# A nanobody against Pseudomonas profilin

A tryptophan, with its broad indole ring, sits in the first helix of Pseudomonas profilin, the target here. Every structure and binding effect described below comes from computation, not experiment.

Target sequence: MSWQAYVDNNLVGTGFVSQGAILGLDGSTWASSPGLCIAPDQIKPVADGLAGILDLGELLKKGLTVNFKKYLVVSPPDSKIITGRGYGDGIVITKTKHSIIVGFHYDSMAPGKCASAVEKLADELIELGY

Starting nanobody (VHH): QVQLVESGGGLVQAGGSLKVSCAASGRTFSDLNFAWFRQAPGKEREFVSGINWLGSTHYADSVKGRFTISRDNTKNTVSLQMDSLKPEDTAVYYCAANDPDKVHIYEPEYLEYWGQGTQVTVSS

Predicted starting complex, target first:
Amino acid sequence: MSWQAYVDNNLVGTGFVSQGAILGLDGSTWASSPGLCIAPDQIKPVADGLAGILDLGELLKKGLTVNFKKYLVVSPPDSKIITGRGYGDGIVITKTKHSIIVGFHYDSMAPGKCASAVEKLADELIELGY
Amino acid sequence: QVQLVESGGGLVQAGGSLKVSCAASGRTFSDLNFAWFRQAPGKEREFVSGINWLGSTHYADSVKGRFTISRDNTKNTVSLQMDSLKPEDTAVYYCAANDPDKVHIYEPEYLEYWGQGTQVTVSS
Repeated sequence: MSWQAYVDNNLVGTGFVSQGAILGLDGSTWASSPGLCIAPDQIKPVADGLAGILDLGELLKKGLTVNFKKYLVVSPPDSKIITGRGYGDGIVITKTKHSIIVGFHYDSMAPGKCASAVEKLADELIELGY
Repeated sequence: QVQLVESGGGLVQAGGSLKVSCAASGRTFSDLNFAWFRQAPGKEREFVSGINWLGSTHYADSVKGRFTISRDNTKNTVSLQMDSLKPEDTAVYYCAANDPDKVHIYEPEYLEYWGQGTQVTVSS
């Protein structure tokens, strides 16, 4: 099963994720839904914050820019999964040992189900050594 | 196009040690995921150990603590050091590999490249 198949099947294919991506901890894209442009500068600080390398406090205060859109962080500061609310959509971000998983959802989708899909994929990748 | 050649199989006493190696050619070695599988007579091929392109290692429960997988990028080899060998470890040992865009290495149907195997026999 390829990285793109995990994005297509285990994120988007759930019906609770509109677009998704899997990236390396350096921010390089391993796979993504068509039309996403997630730059390393946008995502690496989030992964570093989740890993405890950077203080998440400034990130939570300023919000996120991902795919050239702004998201207000709505998750607790001690969460292993970051959730954010944008205009017309939401974002979910978590990390594994070696990767970052990003899921987006429309306002009409359940944010909790998007987060569960992202978390389930993260758990599977961790078990596979990622 | 990846070619895999195993070596180092042989006969060993129970409790002994043996190292099998897998030489890879035809592609950049450091990009590949590797796994060792084994097949005893009358049994299905089973996962033994794996090492992905990021260097993360994995072991079947039956070999944890006894077997050690490693890779040497200067020699383009993957090795399996097998300590405290048991008669139940007797099998043909296969080296297998995937491209880095493939994730799963724990089931035979997910591996793209295979060696011919090397026999390991552990006597009582």

Residues are numbered sequentially along each chain, not by an antibody scheme. Each candidate is a mutated nanobody compared with the parent, the best design so far. The starting design has no reliably modelled binding pose.

## The CDR2 and CDR3 loops

Q: What does L54A, in CDR2, do?

A: Predicted binding is reduced, and the parent stays. Alanine removes most of a hydrophobic side chain, but neither design has a dependable pose, so contacts cannot explain the difference.

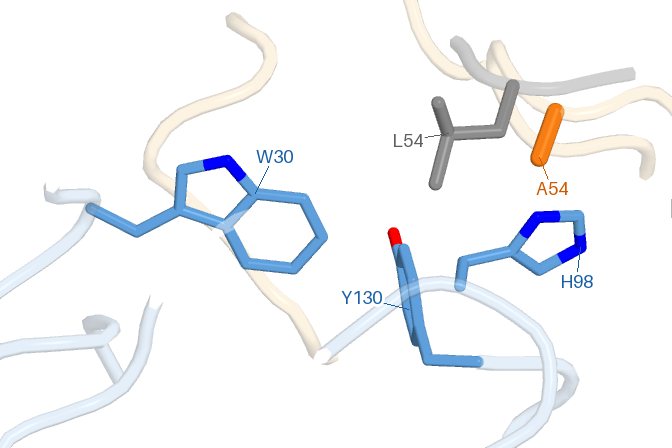
L54A near target Trp30, His98 and Tyr130, with the old side chain gray, the new one orange and target residues blue. These views use one predicted model apiece and draw its polar contacts as dashes; only those that persist from model to model count as bonds in the text.

Q: What follows from P100K, V103P and Y106L together in CDR3?

A: Predicted affinity rises sharply, and this candidate becomes the parent. A well-defined pose appears. Pro103 nestles against target Ser2, Trp3, Tyr6 and Tyr130, the Lys100 backbone hydrogen-bonds to target Trp3, and Leu106 grazes target Glu127. Proline's rigid ring plausibly suits this aromatic cluster, though this candidate cannot separate the three mutations.

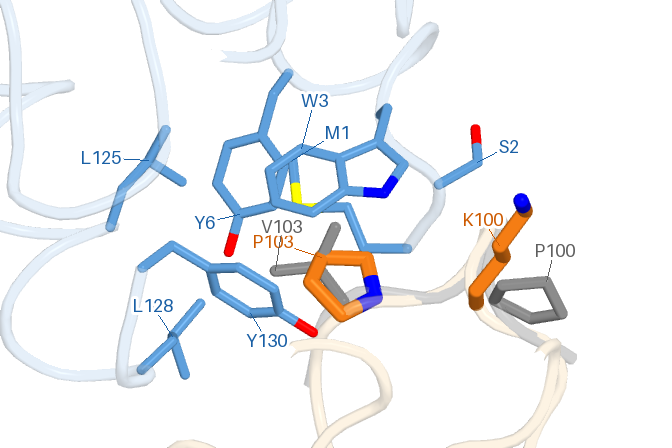
V103P and P100K, with target Ser2, Trp3, Tyr6 and Tyr130.

Q: How does P108K, further along CDR3, fare?

A: It is predicted to bind better and is carried forward. Neither residue makes a lasting target contact, so any benefit is presumably indirect, perhaps through loop shape or charge.

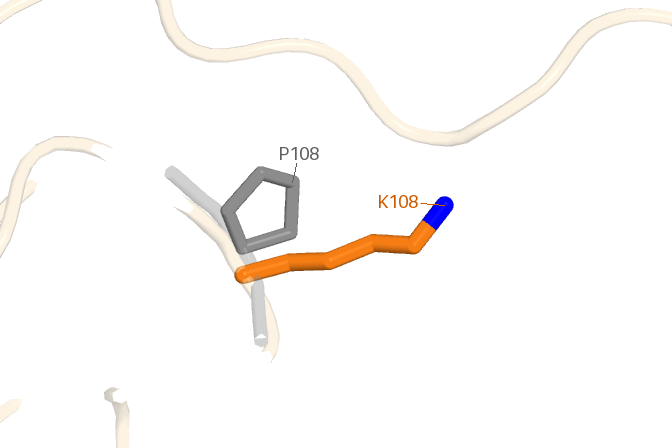
P108K, with no target residue near enough to draw.

Q: What about H104K with L111Y, both in CDR3?

A: Predicted binding is weaker, so both are dropped. Lys104 rests on target Leu128 as histidine did, and position 111 still has no stable contact. Elsewhere, nanobody Asp101 loses its backbone-to-backbone hydrogen bond with target Trp3, and nanobody His58 switches its hydrogen bond from the backbone of target Glu127 to that of Leu128. These disturbances may explain the decline.

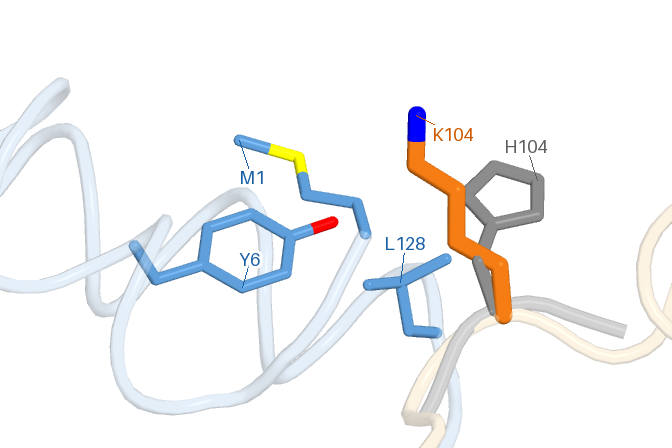
H104K beside target Met1, Tyr6 and Leu128.

Q: How do L54Y in CDR2 and Y110F in CDR3 compare with the parent?

A: The pair scores far below it and is discarded. In the parent, Leu54 lies against target Trp30, His98 and Tyr130, while Tyr110 brushes target Met1. The candidate has no reliable pose. A tyrosine at 54 may crowd those rings, but the hydroxyl lost at 110 could also matter.

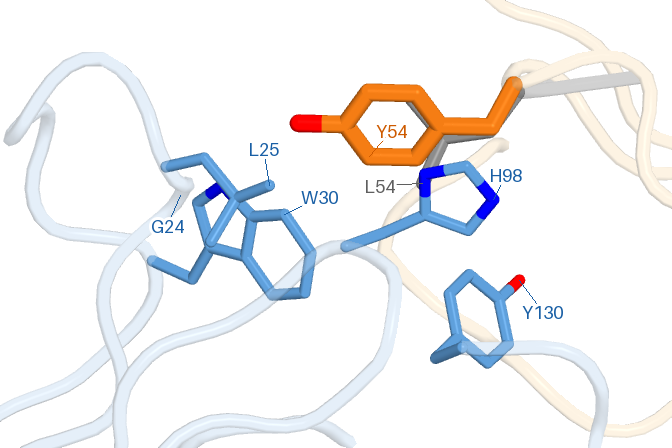
L54Y among target Trp30, His98 and Tyr130.

Q: What happens when K100P restores the starting proline?

A: Predicted affinity falls steeply, so Lys100 stays. The backbone hydrogen bond to target Trp3 survives, but the pose shifts. This reversion isolates position 100 as a contributor to the earlier gain, possibly through its influence on the CDR3 conformation.

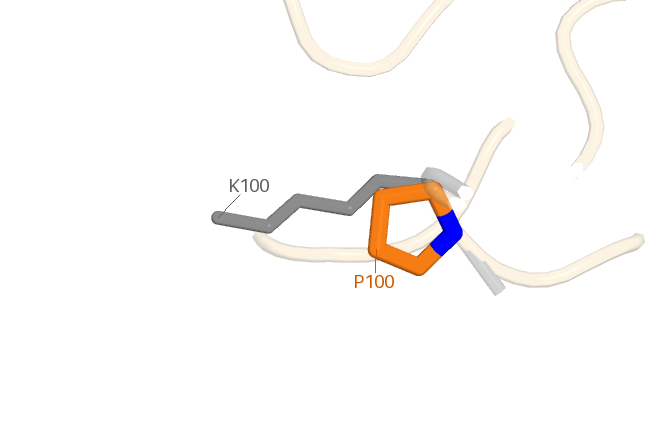
K100P, with no target residue within drawing range.

Q: What comes of W53L in CDR2 with E107K in CDR3?

A: Predicted binding is improved, giving a new parent. Trp53 lay against target Trp30 and Tyr130, whereas the smaller Leu53 keeps only Tyr130. Position 107 has no lasting contact before or after.

Nanobody Leu54 also leaves target Trp30, and nanobody Ser56 loses hydrogen bonds to target His98 and the Gly129 backbone. In exchange, nanobody Lys102 and Tyr110 settle against target Ser2 and Met1, respectively. Closer CDR3 packing may outweigh the CDR2 losses, but neither mutation can be credited alone.

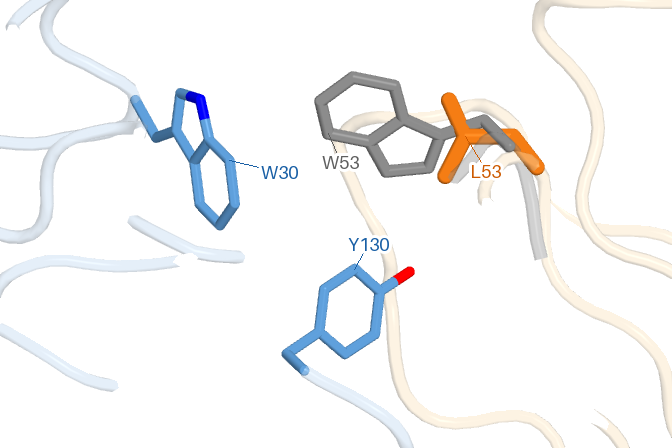
W53L beside target Trp30 and Tyr130.

## CDR3 and the target's chain ends

Q: What is the effect of L106T?

A: Predicted binding is much weaker, and leucine is retained. In the parent, Leu106 packs against target Leu128, a contact the shorter, more polar threonine does not hold. Nanobody Pro103 trades target Tyr6 for Leu128, and nanobody Tyr110 leaves target Met1. Nanobody His104 gains packing on Met1 and a hydrogen bond to Tyr6, apparently too little to replace the leucine pairing.

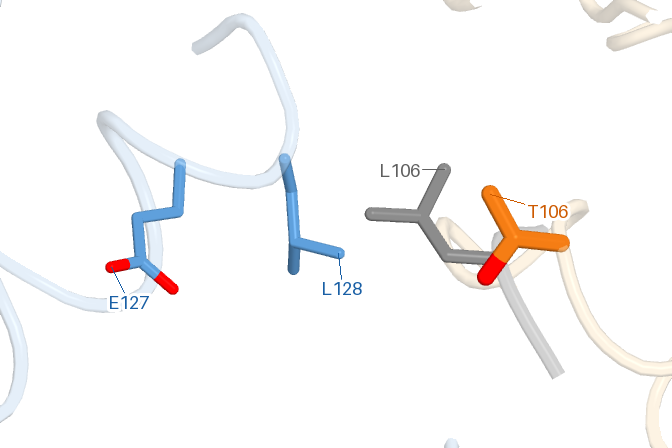
L106T beside target Glu127 and Leu128.

Q: Where does K100P with K107Y lead?

A: This candidate is predicted to bind far worse and is set aside. Lys100 supplied a backbone hydrogen bond to target Trp3, Lys107 had no stable contact, and now the pose is uncertain. K100P was already costly alone, so the effect of Tyr107 is unknown.

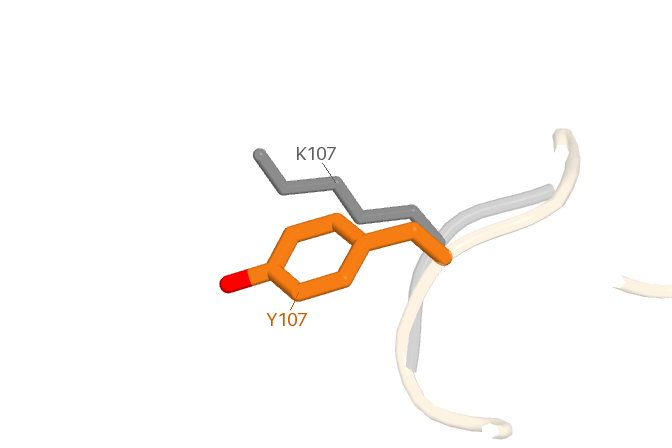
K107Y laid onto the parent's pose, with no target residue near enough to show.

Q: How does D101Y fare alongside Y110V?

A: Predicted affinity drops greatly, leaving the parent in place. Tyr101 preserves the backbone-to-backbone hydrogen bond with target Trp3, but Val110 only skims target Met1, where tyrosine packed. Valine's shorter reach or the loss of aspartate's charge could be responsible.

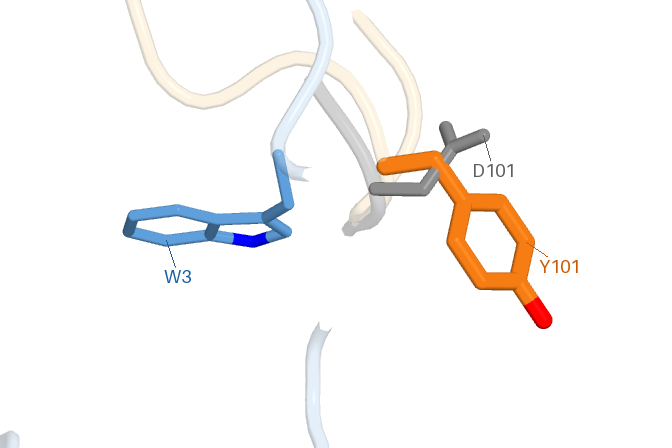
D101Y next to target Trp3.

## CDR2, CDR3 and the surface around target Tyr130

Q: What do L54E and S56W do in CDR2?

A: Predicted binding is greatly reduced, and neither is kept. Leu54 rested on target His98 and Tyr130, and Ser56 on target Gly129; the candidate has no dependable pose. Glutamate puts a charge where leucine packed, and tryptophan may be too bulky so near the target backbone.

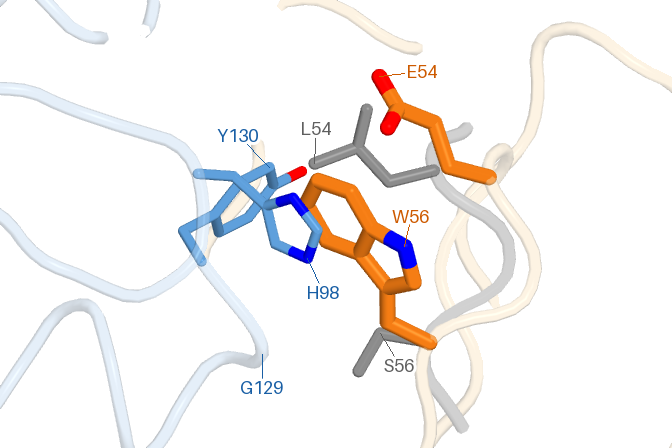
S56W and L54E by target His98, Gly129 and Tyr130.

Q: What results from L53A with Y110G?

A: The candidate scores well below the parent and is dropped. Its pose cannot be assigned with confidence. Both mutations strip away packing side chains, Leu53 from target Tyr130 and Tyr110 from target Met1, which probably weakens the support from both loops.

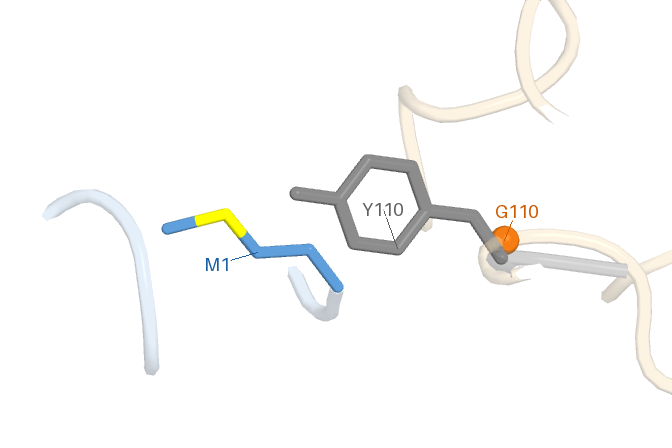
Y110G laid onto the parent's pose, near target Met1.

Q: And N52Q in CDR2, combined with D101N and P103L?

A: Predicted affinity falls a long way, so the parent stands. Nanobody Asn52 hydrogen-bonded to the target Gly129 backbone and packed on Tyr130, Asp101 paired with the target Trp3 backbone, and Pro103 occupied the aromatic cluster. No reliable pose remains. Even a slightly longer amide can misplace a hydrogen bond, but any of the three could be responsible.

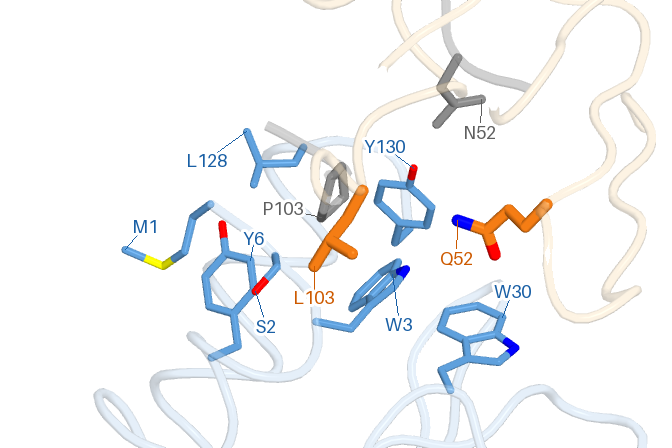
P103L and N52Q, with target Trp3, Tyr6, Trp30 and Tyr130.

## Position 100 and the target's aromatic cluster

Q: How does K100L fare?

A: It is predicted to bind much worse and is not adopted. The backbone hydrogen bond to target Trp3 persists, and nanobody Ser56 even gains one to the target Gly129 backbone. The contacts do not account for the loss.

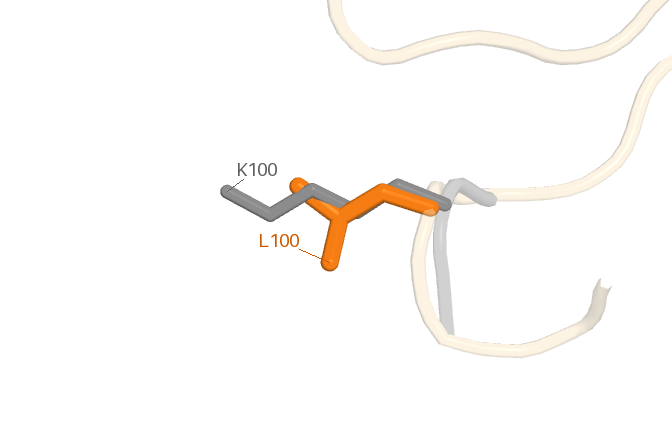
K100L, with no target residue close enough to appear.

Q: What follows from L53Y with P103V?

A: Predicted binding is far weaker, and the parent is kept. Tyr53 only grazes target Trp30 and Tyr130, where leucine packed on Tyr130. Val103 retains proline's packing partners and adds a backbone-to-backbone hydrogen bond with target Met1. Nanobody Ser56 and His104 gain hydrogen bonds to the target Gly129 backbone and Tyr6, respectively.

However, nanobody Lys102, Leu106 and Tyr110 lose their packing on target Ser2, Leu128 and Met1. The extra hydrogen bonds seem not to make up for this.

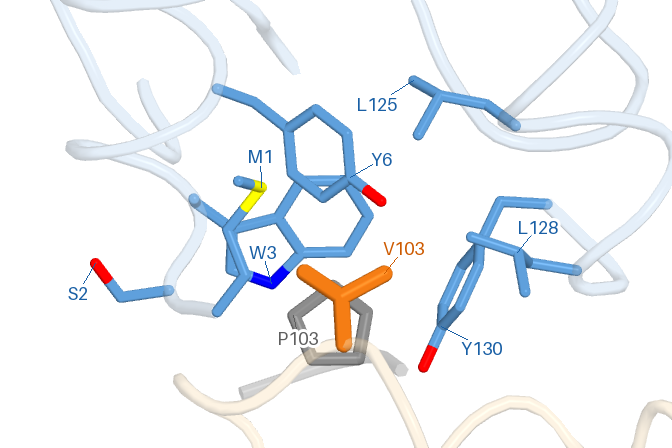
P103V among target Met1, Ser2, Trp3, Tyr6 and Tyr130.

Q: What about N33W in CDR1, with L54F and P103I?

A: The trio scores far below the parent and is discarded, with no trustworthy pose. Nanobody Asn33 lightly touched target Tyr130, and Leu54 and Pro103 both packed against it. Enlarging all three may overcrowd that ring.

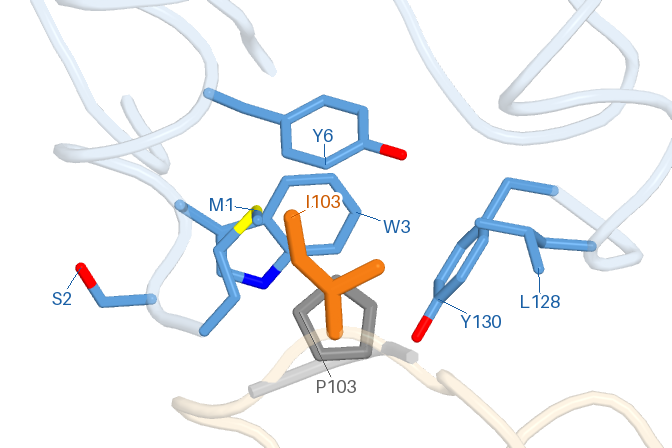
P103I near target Ser2, Trp3, Tyr6 and Tyr130.

Q: What is the effect of K100N?

A: Predicted affinity falls sharply, and lysine stays. The backbone hydrogen bond to target Trp3 remains, but the pose moves. Proline, leucine and asparagine all keep that bond yet lack a positive charge, suggesting that lysine's charge or long, flexible chain matters indirectly.

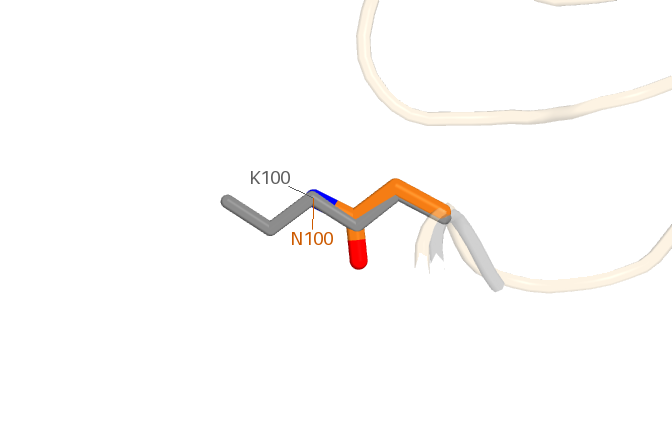
K100N, with no target residue in drawing range.

Q: What does P103Y do?

A: Predicted binding is greatly reduced, so proline remains. Pro103 fitted against target Ser2, Trp3, Tyr6 and Tyr130, whereas the tyrosine candidate has no dependable pose. A large ring may not fit there, and the loop also loses proline's rigidity.

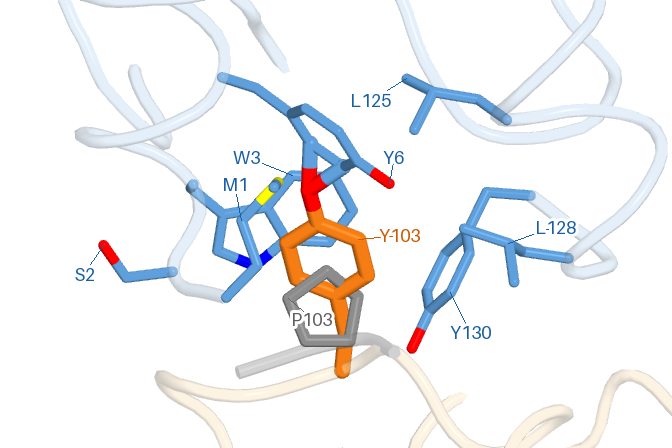
P103Y among target Ser2, Trp3, Tyr6 and Tyr130.

## The whole interface

The best design carries W53L, P100K, V103P, Y106L, E107K and P108K. It has a confidently modelled interface and is predicted to bind far better than the start.

Final nanobody: QVQLVESGGGLVQAGGSLKVSCAASGRTFSDLNFAWFRQAPGKEREFVSGINLLGSTHYADSVKGRFTISRDNTKNTVSLQMDSLKPEDTAVYYCAANDKDKPHILKKEYLEYWGQGTQVTVSS

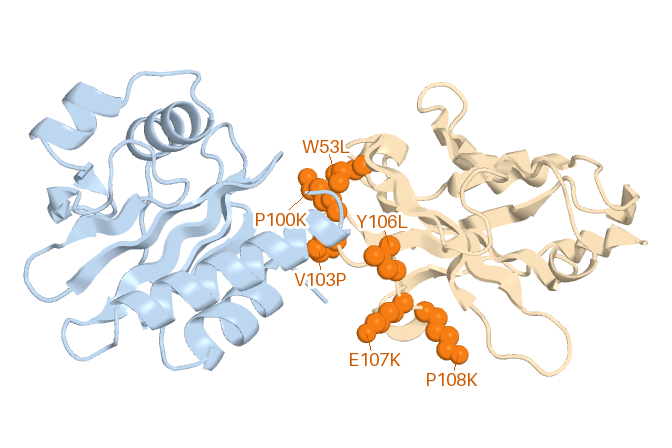
The final complex, with the target pale blue, the nanobody pale orange and the side chains that differ from the start as orange spheres.

The predictions favor a binder that grips both ends of the target chain. In CDR3, they favor a compact proline at 103 against target Ser2, Trp3, Tyr6 and Tyr130, with the backbone of 100 and 101 hydrogen-bonded to Trp3. Hydrophobic Leu106 joins His104 on target Leu128, while Lys102 and the long Tyr110 side chain reach target Ser2 and Met1. Lysine is preferred at 100 and, over proline, at 108, for reasons the contacts do not reveal.

In CDR2, the favored arrangement has medium-sized leucines at 53 and 54 against target Tyr130, a small Ser56 by Gly129, and Asn52 and His58 hydrogen-bonded to the backbones of target Gly129 and Glu127. That evidence is softer, since it comes mostly from combined mutations.

The predictions argue against replacing Lys100, shortening the side chains at 106 or 110, crowding target Tyr130 with bulky residues, and trading established packing for extra hydrogen bonds.